User: How can a nanobody grip a largely helical surface where hydrophobic side chains lie among charges of both signs? The target is a PIN domain-containing protein from Bacillaceae.

Target sequence: MYILDTNIIIRFLTNDDEEQSLVAYRVFEKAVNGEFAFLLHPLVVAECCWVLESKRYGYTKGEIASKLKQIMEASCIKTIDKEVVGKALDDYARCSVDFADAYLSALAQHTSSIQGIITWNEKDFRRLGVECYMPESII

Starting nanobody: QLQLVESGGGLVQAGGSMRLSCAASGTFLIFGMGWHRQAPGKQRELVAKIIFDIIYYDDSVKGRFTISRDNTKNTVYLQMNSLKVEDTAVYYCAAILLADADRIYWGQGTQVTVSS

A model of the two together, with the target as the first chain:
């Protein structure tokens, strides 16, 4: 099993580098054929969102969420916190918020011991449907 | 749900050419696409497939048929040259999704008839 790094996913999804994208396709083909598996970390998912949204690539949050979720569903991909990451991608696209905020919201809603989010930016977290509190309200 | 739509079939004389195309619906990440055919009274058989950029042909069509894929449109093409009467069949587009590589999705098929 190997950790799947951001740049491999970017080459695979964008096909923006002739040589590296071809190698990425070959690696994915071998994994799909059962030769090995990949571990996908939430930090890599977050970086993919940030890179693909950038002016260089210009993908919409909906396109990014759709593509990354399809990668996560491949049998050769094992995703850390898969349920939380899946919800975060759904909310990232639906609520048009940064992936980091969507991930924090999904984690809080998935974890019964978490009371909510402490933030001065309540609007984004209220759109996500998670309990949030201004710091002043809990002192 | 993935849907595959074939086009380009019909009637052609032996020695002629025909081009089939198949478009996949939606924004699915596709692992591989290809063409199968089924002649009357026979089992469906693989004609050609493309997995990313790796191409396979059945021996009976090598040198006569060419498969290609538009990487940006989830569309596969089959250029059929030097057609023979034995190429007469219903041609089915097939696709395998990255997210569900154990399942083959099929088009409705398009009739190719080669007359002598």
């Amino acid at each position: 099993m190997y950790i799947l790094d951001t740049n491999i996913i970017i080459r695979f999804l964008t096909n923006d580098d002739e040589e590296q994208s071809l190698v990425a396709y070959r690696v994915f083909e071998k994994a799909v054929n059962g030769e090995f598996a990949f571990l996908l970390h939430p930090l890599v998912v977050a970086e993919c969102c940030w890179v693909l949204e950038s002016k260089r690539y210009g993908y919409t949050k909906g396109e990014i969420a759709s593509k990354l979720k399809q990668i996560m569903e491949a049998s050769c991909i094992k995703t850390i916190d898969k349920e939380v990451v899946g919800k975060a991608l759904d909310d990232y696209a639906r609520c048009s918020v940064d992936f980091a905020d969507a991930y924090l919201s999904a984690l809080a809603q998935h974890t019964s011991s978490i009371q909510g989010i402490i933030t001065w930016n309540e609007k984004d977290f209220r759109r996500l449907g998670v309990e949030c509190y201004m710091p002043e309200s809990i002192i | 749900q993935l849907q595959l739509v074939e086009s380009g079939g019909g009637l052609v004389q032996a020695g002629g050419s025909m081009r089939l195309s198949c478009a996949a619906s939606g924004t699915f990440l596709i692992f591989g696409m290809g063409w199968h055919r089924q002649a009357p009274g026979k089992q469906r058989e693989l004609v050609a497939k493309i997995i990313f950029d790796i191409i396979y042909y059945d021996d009976s069509v090598k040198g006569r048929f060419t498969i290609s894929r538009d990487n940006t449109k989830n569309t596969v093409y089959l250029q059929m040259n030097s057609l023979k009467v034995e190429d007469t069949a219903v041609y089915y587009c097939a696709a395998i999704l990255l997210a569900d590589a154990d399942r083959i999705y099929w088009g409705q098929g398009t009739q190719v008839t080669v007359s002598s």

Expert: It has to cover nonpolar surface without stranding charges away from water. All structures and outcomes here are computed, and none is confirmed by experiment. Numbering runs sequentially along each chain, not by an antibody scheme. Each design makes replacements in the reference, the best nanobody so far.

User: In CDR1, binder Phe28 grazes target Gln70, and Leu29 rests against target Leu13, Lys67 and Gln70. In CDR2, Phe52 meets target Phe12 and Tyr25. Is Phe28Trp/Leu29Tyr/Phe52Trp predicted to be the better binder?

Expert: No, it is predicted to be far worse, with no reliable placement on the target. The larger rings may crowd the interface, but none can be blamed individually.

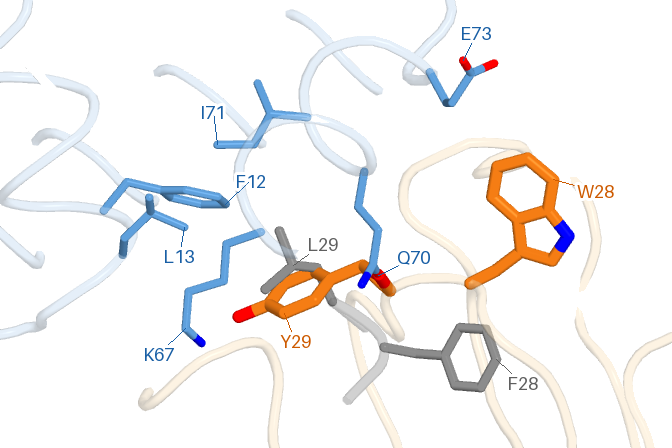
Leu29Tyr and Phe28Trp near target Leu13, Lys67 and Gln70, with old side chains gray, new ones orange and target residues blue. The close-ups each come from a single predicted structure, whose polar contacts are dashed; a bond that most other predictions lack is treated as absent in the text.

User: Binder Ile54 lies against target Arg26 and Glu29. Is Leu29Trp/Phe52Ile/Ile54Gln expected to increase affinity?

Expert: No, a large decrease is expected, and the binding geometry is uncertain. Both designs replace binder Leu29 and Phe52, suggesting that at least one position is sensitive to shape.

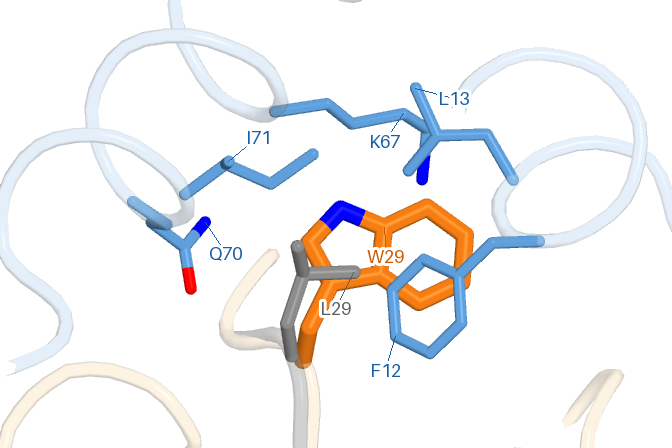
Leu29Trp, overlaid on the reference's pose, near target Phe12, Leu13 and Ile71.

User: Binder Ile51 contacts target Glu29, and binder Asp53 forms a salt bridge with target Arg26. Would weaker binding be expected from Ile51Leu/Asp53Gly/Ile54Arg?

Expert: No, comparable binding is expected. Leu51 makes no lasting contact, and Gly53 only brushes target Leu22. Arg54 pairs with target Glu29 but lies against the like-charged Arg26. Gains and losses may cancel.

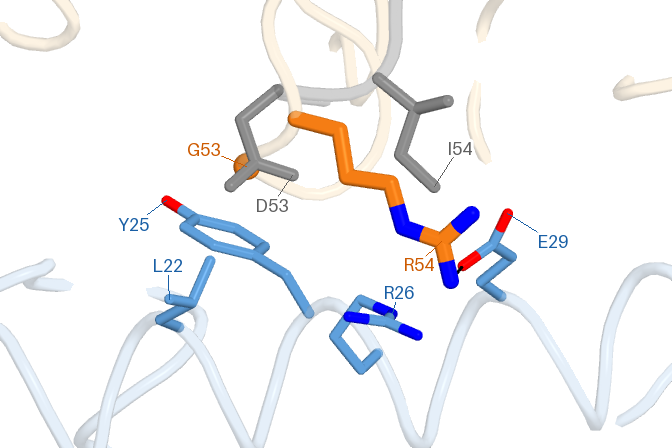
Ile54Arg and Asp53Gly near target Leu22, Arg26 and Glu29.

User: Binder Phe31, in CDR1, covers target Glu29 and Val32. Could Phe31Leu give a tighter predicted hold?

Expert: No, the predicted hold stays similar. Leucine keeps only the Val32 contact, so the ring seems dispensable.

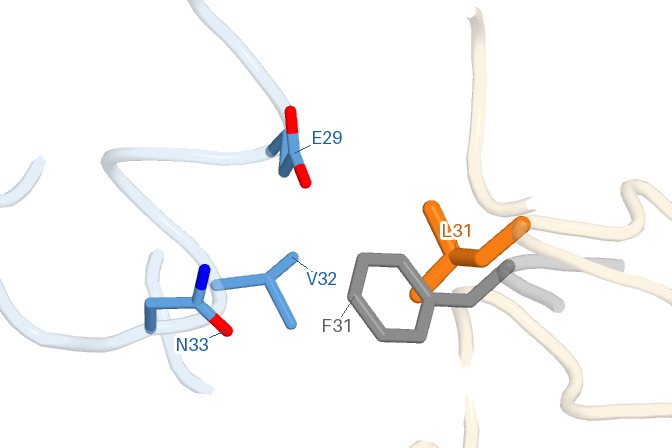
Phe31Leu beside target Glu29, Val32 and Asn33.

User: Is Ile51Pro, at the isoleucine touching target Glu29, predicted to bind better?

Expert: No, it is predicted to be comparable. Proline hardly reaches Glu29, suggesting that isoleucine's contact contributes little.

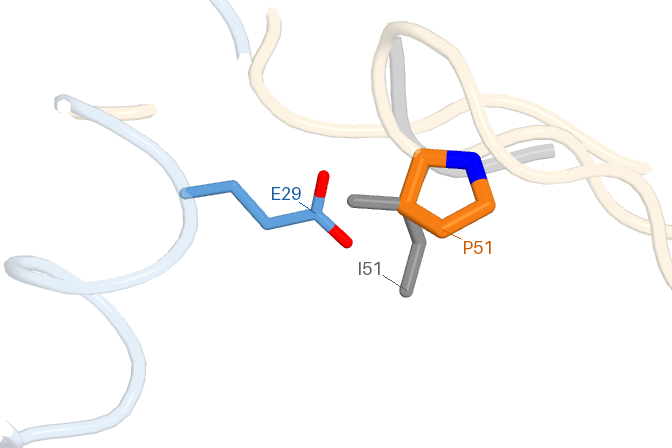
Ile51Pro beside target Glu29.

User: Is Phe31Tyr, which adds a hydroxyl to the ring over target Glu29 and Val32, expected to raise affinity?

Expert: No change is expected. Tyrosine keeps Val32 and trades the Glu29 contact for a hydrogen bond to target Asn33, while binder Phe52 gains target Phe28. The new bond may only repay the cost of displacing water.

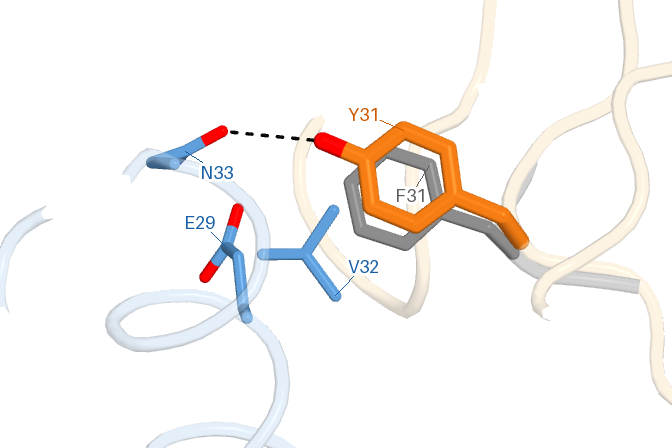
Phe31Tyr beside target Glu29, Val32 and Asn33.

User: Besides its packing, binder Leu29 makes a backbone hydrogen bond with target Gln70. Would Leu29Asp be expected to bind less well than the reference?

Expert: Yes, far weaker binding is predicted, and no dependable complex emerges. Despite target Lys67 nearby, burying a carboxylate beside Leu13 is probably costly.

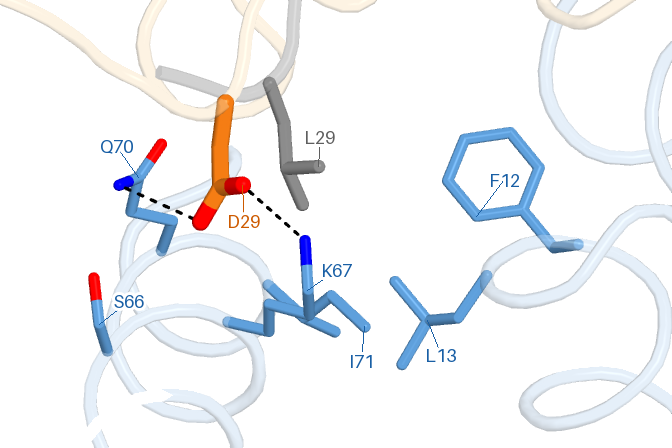
Leu29Asp near target Leu13, Lys67 and Gln70.

User: Could Ile54Arg alone, where isoleucine meets target Arg26 and Glu29, tighten the modelled hold?

Expert: Yes, a tighter hold is predicted, and this becomes the reference. Arg54 forms a salt bridge with Glu29, apparently outweighing repulsion from Arg26, and binder Phe52 gains target Phe28. In the earlier triple, the accompanying replacements presumably offset this benefit.

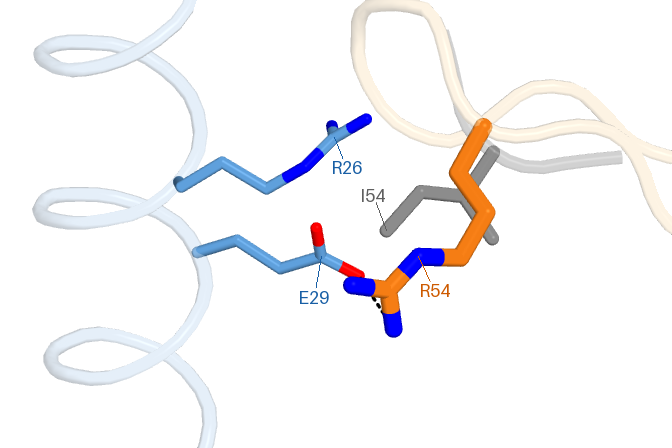
Ile54Arg with target Arg26 and Glu29.

User: Binder Phe28 skims target Gln70, Ile51 contacts target Glu29, and Ala101 in CDR3 just reaches target Val32. Is Phe28Thr/Ile51Lys/Ala101Lys predicted to be the better binder?

Expert: No, it is predicted to be far worse. Lysine near target Glu29 sounds attractive, but without a trustworthy structure, contacts cannot explain the loss.

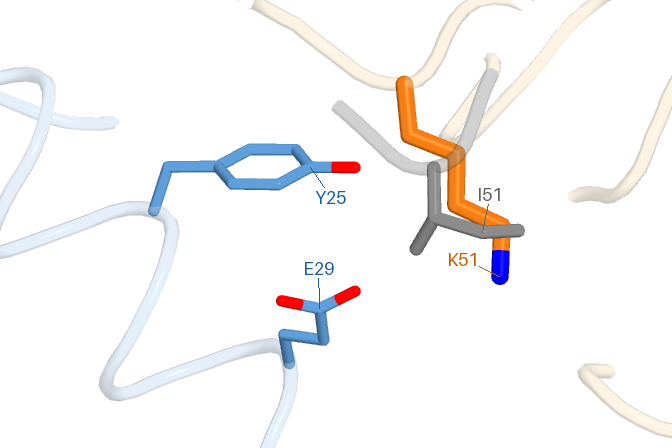
Ile51Lys near target Tyr25 and Glu29.

User: Binder Phe31 still lies on target Glu29 and Val32. Is Phe31Ile expected to increase affinity?

Expert: Yes, an increase is expected, and Ile31 joins Arg54 in the reference. It only grazes Val32, but binder Phe52 now reaches that valine, Arg54 takes over from Ile51 in packing against target Glu29, and Thr27 regains a starting hydrogen bond to target Ser66. The compact, beta-branched side chain may let its neighbours settle.

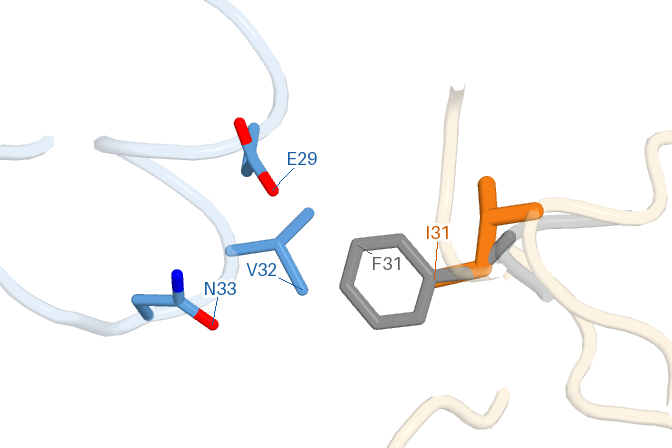
Phe31Ile beside target Glu29, Val32 and Asn33.

User: Binder Leu29 now touches target Leu13, Lys67, Gln70 and Ile71. Binder Ile51 brushes target Glu29, and Asp53 rests on target Leu22. Would weaker binding be expected from Leu29Ile/Ile51Tyr/Asp53Ala?

Expert: No, better binding is predicted, and all three enter the reference. Ile29 exchanges target Ile71 for Phe12, Tyr51 lies on target Glu29 and hydrogen-bonds to Asn33, and Ala53 meets target Tyr25. Binder Thr27 adds a backbone hydrogen bond with target Lys67. Both packing and polar pairing may help, but no single replacement can be credited.

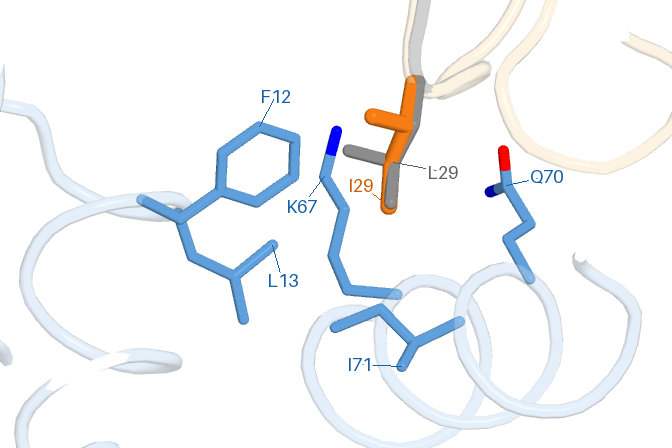
Leu29Ile among target Phe12, Leu13, Lys67 and Gln70.

User: Could Ile29Ala/Ala53Lys/Ala101Arg tighten the modelled hold? It alters the residues touching target Phe12 and Leu13, Tyr25 and, lightly, Val32.

Expert: No, a far looser hold is predicted. Ala29 keeps only target Gln70, and binder Tyr51 loses both partners. Lys53 reaches target Asn15, Leu22 and Tyr25, and Arg101 hydrogen-bonds to the backbone of target Val32. These additions may be unable to offset lost hydrophobic burial at binder position 29.

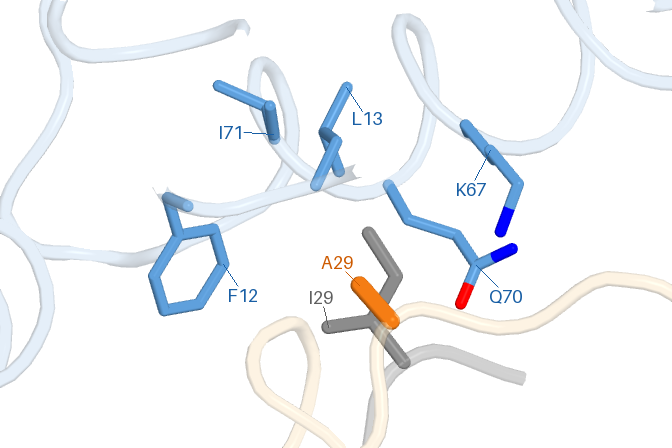
Ile29Ala among target Phe12, Leu13, Lys67 and Gln70.

User: Binder Tyr51 engages target Glu29 and Asn33, while Ile96 and Ile104 in CDR3 make no persistent contact. Is Tyr51Leu/Ile96Thr/Ile104Tyr predicted to bind better?

Expert: No, it is predicted to be worse. Leu51 scarcely reaches Glu29, and the other two still lack target partners. Losing tyrosine's reach and hydrogen bond is a plausible cause, though indirect effects on CDR3 remain possible.

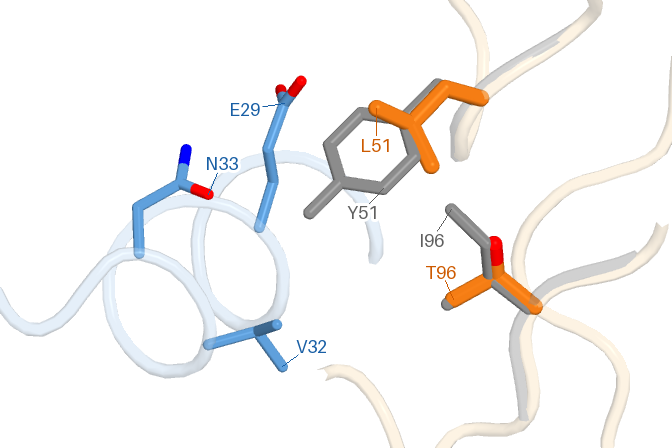
Tyr51Leu and Ile96Thr with target Glu29, Val32 and Asn33.

User: Binder Ala99, in CDR3, sits against target Gln70. Is Ala99Ser expected to raise affinity?

Expert: No change is expected. Serine keeps that contact, and its hydroxyl seems to add nothing.

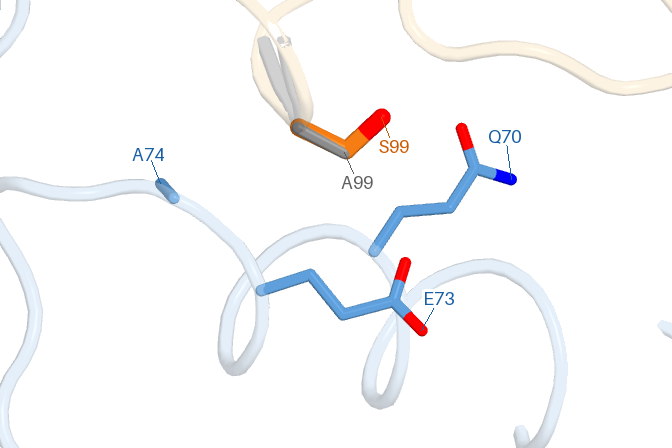
Ala99Ser near target Gln70, Glu73 and Ala74.

User: Binder Tyr56, in CDR2, lightly touches target Glu29. Would weaker binding be expected from Tyr56Asn?

Expert: No, comparable binding is predicted. Asparagine makes no stable contact, so this position appears peripheral.

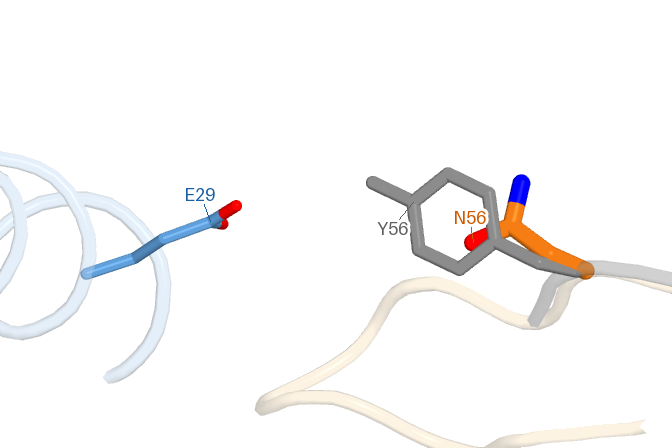
Tyr56Asn near target Glu29.

User: Binder Phe52 nestles among target Phe12, Tyr25, Phe28, Glu29 and Val32. Could Phe52Leu give a tighter predicted hold?

Expert: No, the modelled hold is looser. Leucine retains only Tyr25 and Glu29, although binder Ala99 picks up target Glu73. The smaller side chain probably underfills this aromatic patch.

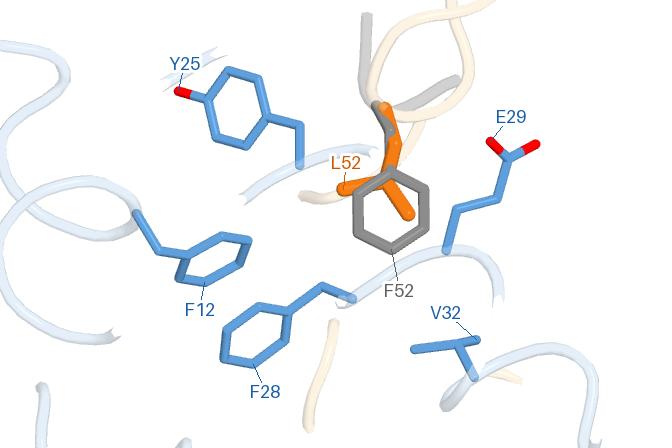
Phe52Leu among target Phe12, Tyr25, Phe28, Glu29 and Val32.

User: Which design ranks highest, and what does this target want from a binder?

Expert: Leu29Ile/Phe31Ile/Ile51Tyr/Asp53Ala/Ile54Arg is predicted to bind far better than the start, with a confidently modelled interface.

Its sequence: QLQLVESGGGLVQAGGSMRLSCAASGTFIIIGMGWHRQAPGKQRELVAKIYFARIYYDDSVKGRFTISRDNTKNTVYLQMNSLKVEDTAVYYCAAILLADADRIYWGQGTQVTVSS

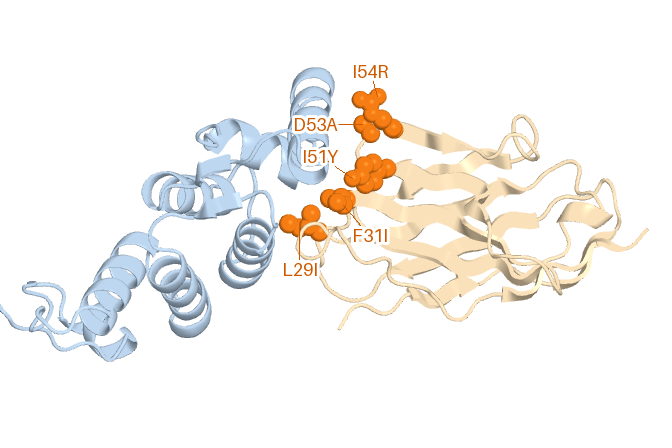
The whole final complex, with the target pale blue, the binder pale orange and side chains that differ from the start as orange spheres.

The predictions favor two hydrophobic anchors on the binder: isoleucine or leucine at 29, against target Leu13, Lys67 and Gln70, and phenylalanine at 52, against target Phe12, Tyr25 and Phe28. Around them, they favor Arg54 paired with target Glu29 and a compact Ile31 beside target Val32. Tyr51, reaching target Asn33, and a small Ala53 are supported only in combination with other replacements. Binder Thr27 supplies hydrogen bonds and Leu98 covers target Phe12, Ile71 and Ala74, though neither is varied, while positions 56 and 99 tolerate the polar replacements tried.

The predictions argue against aspartate at binder position 29 and leucine at 52. Less directly, they also disfavor alanine or bulky rings at 29, and adding positive charges without a well-placed acidic partner.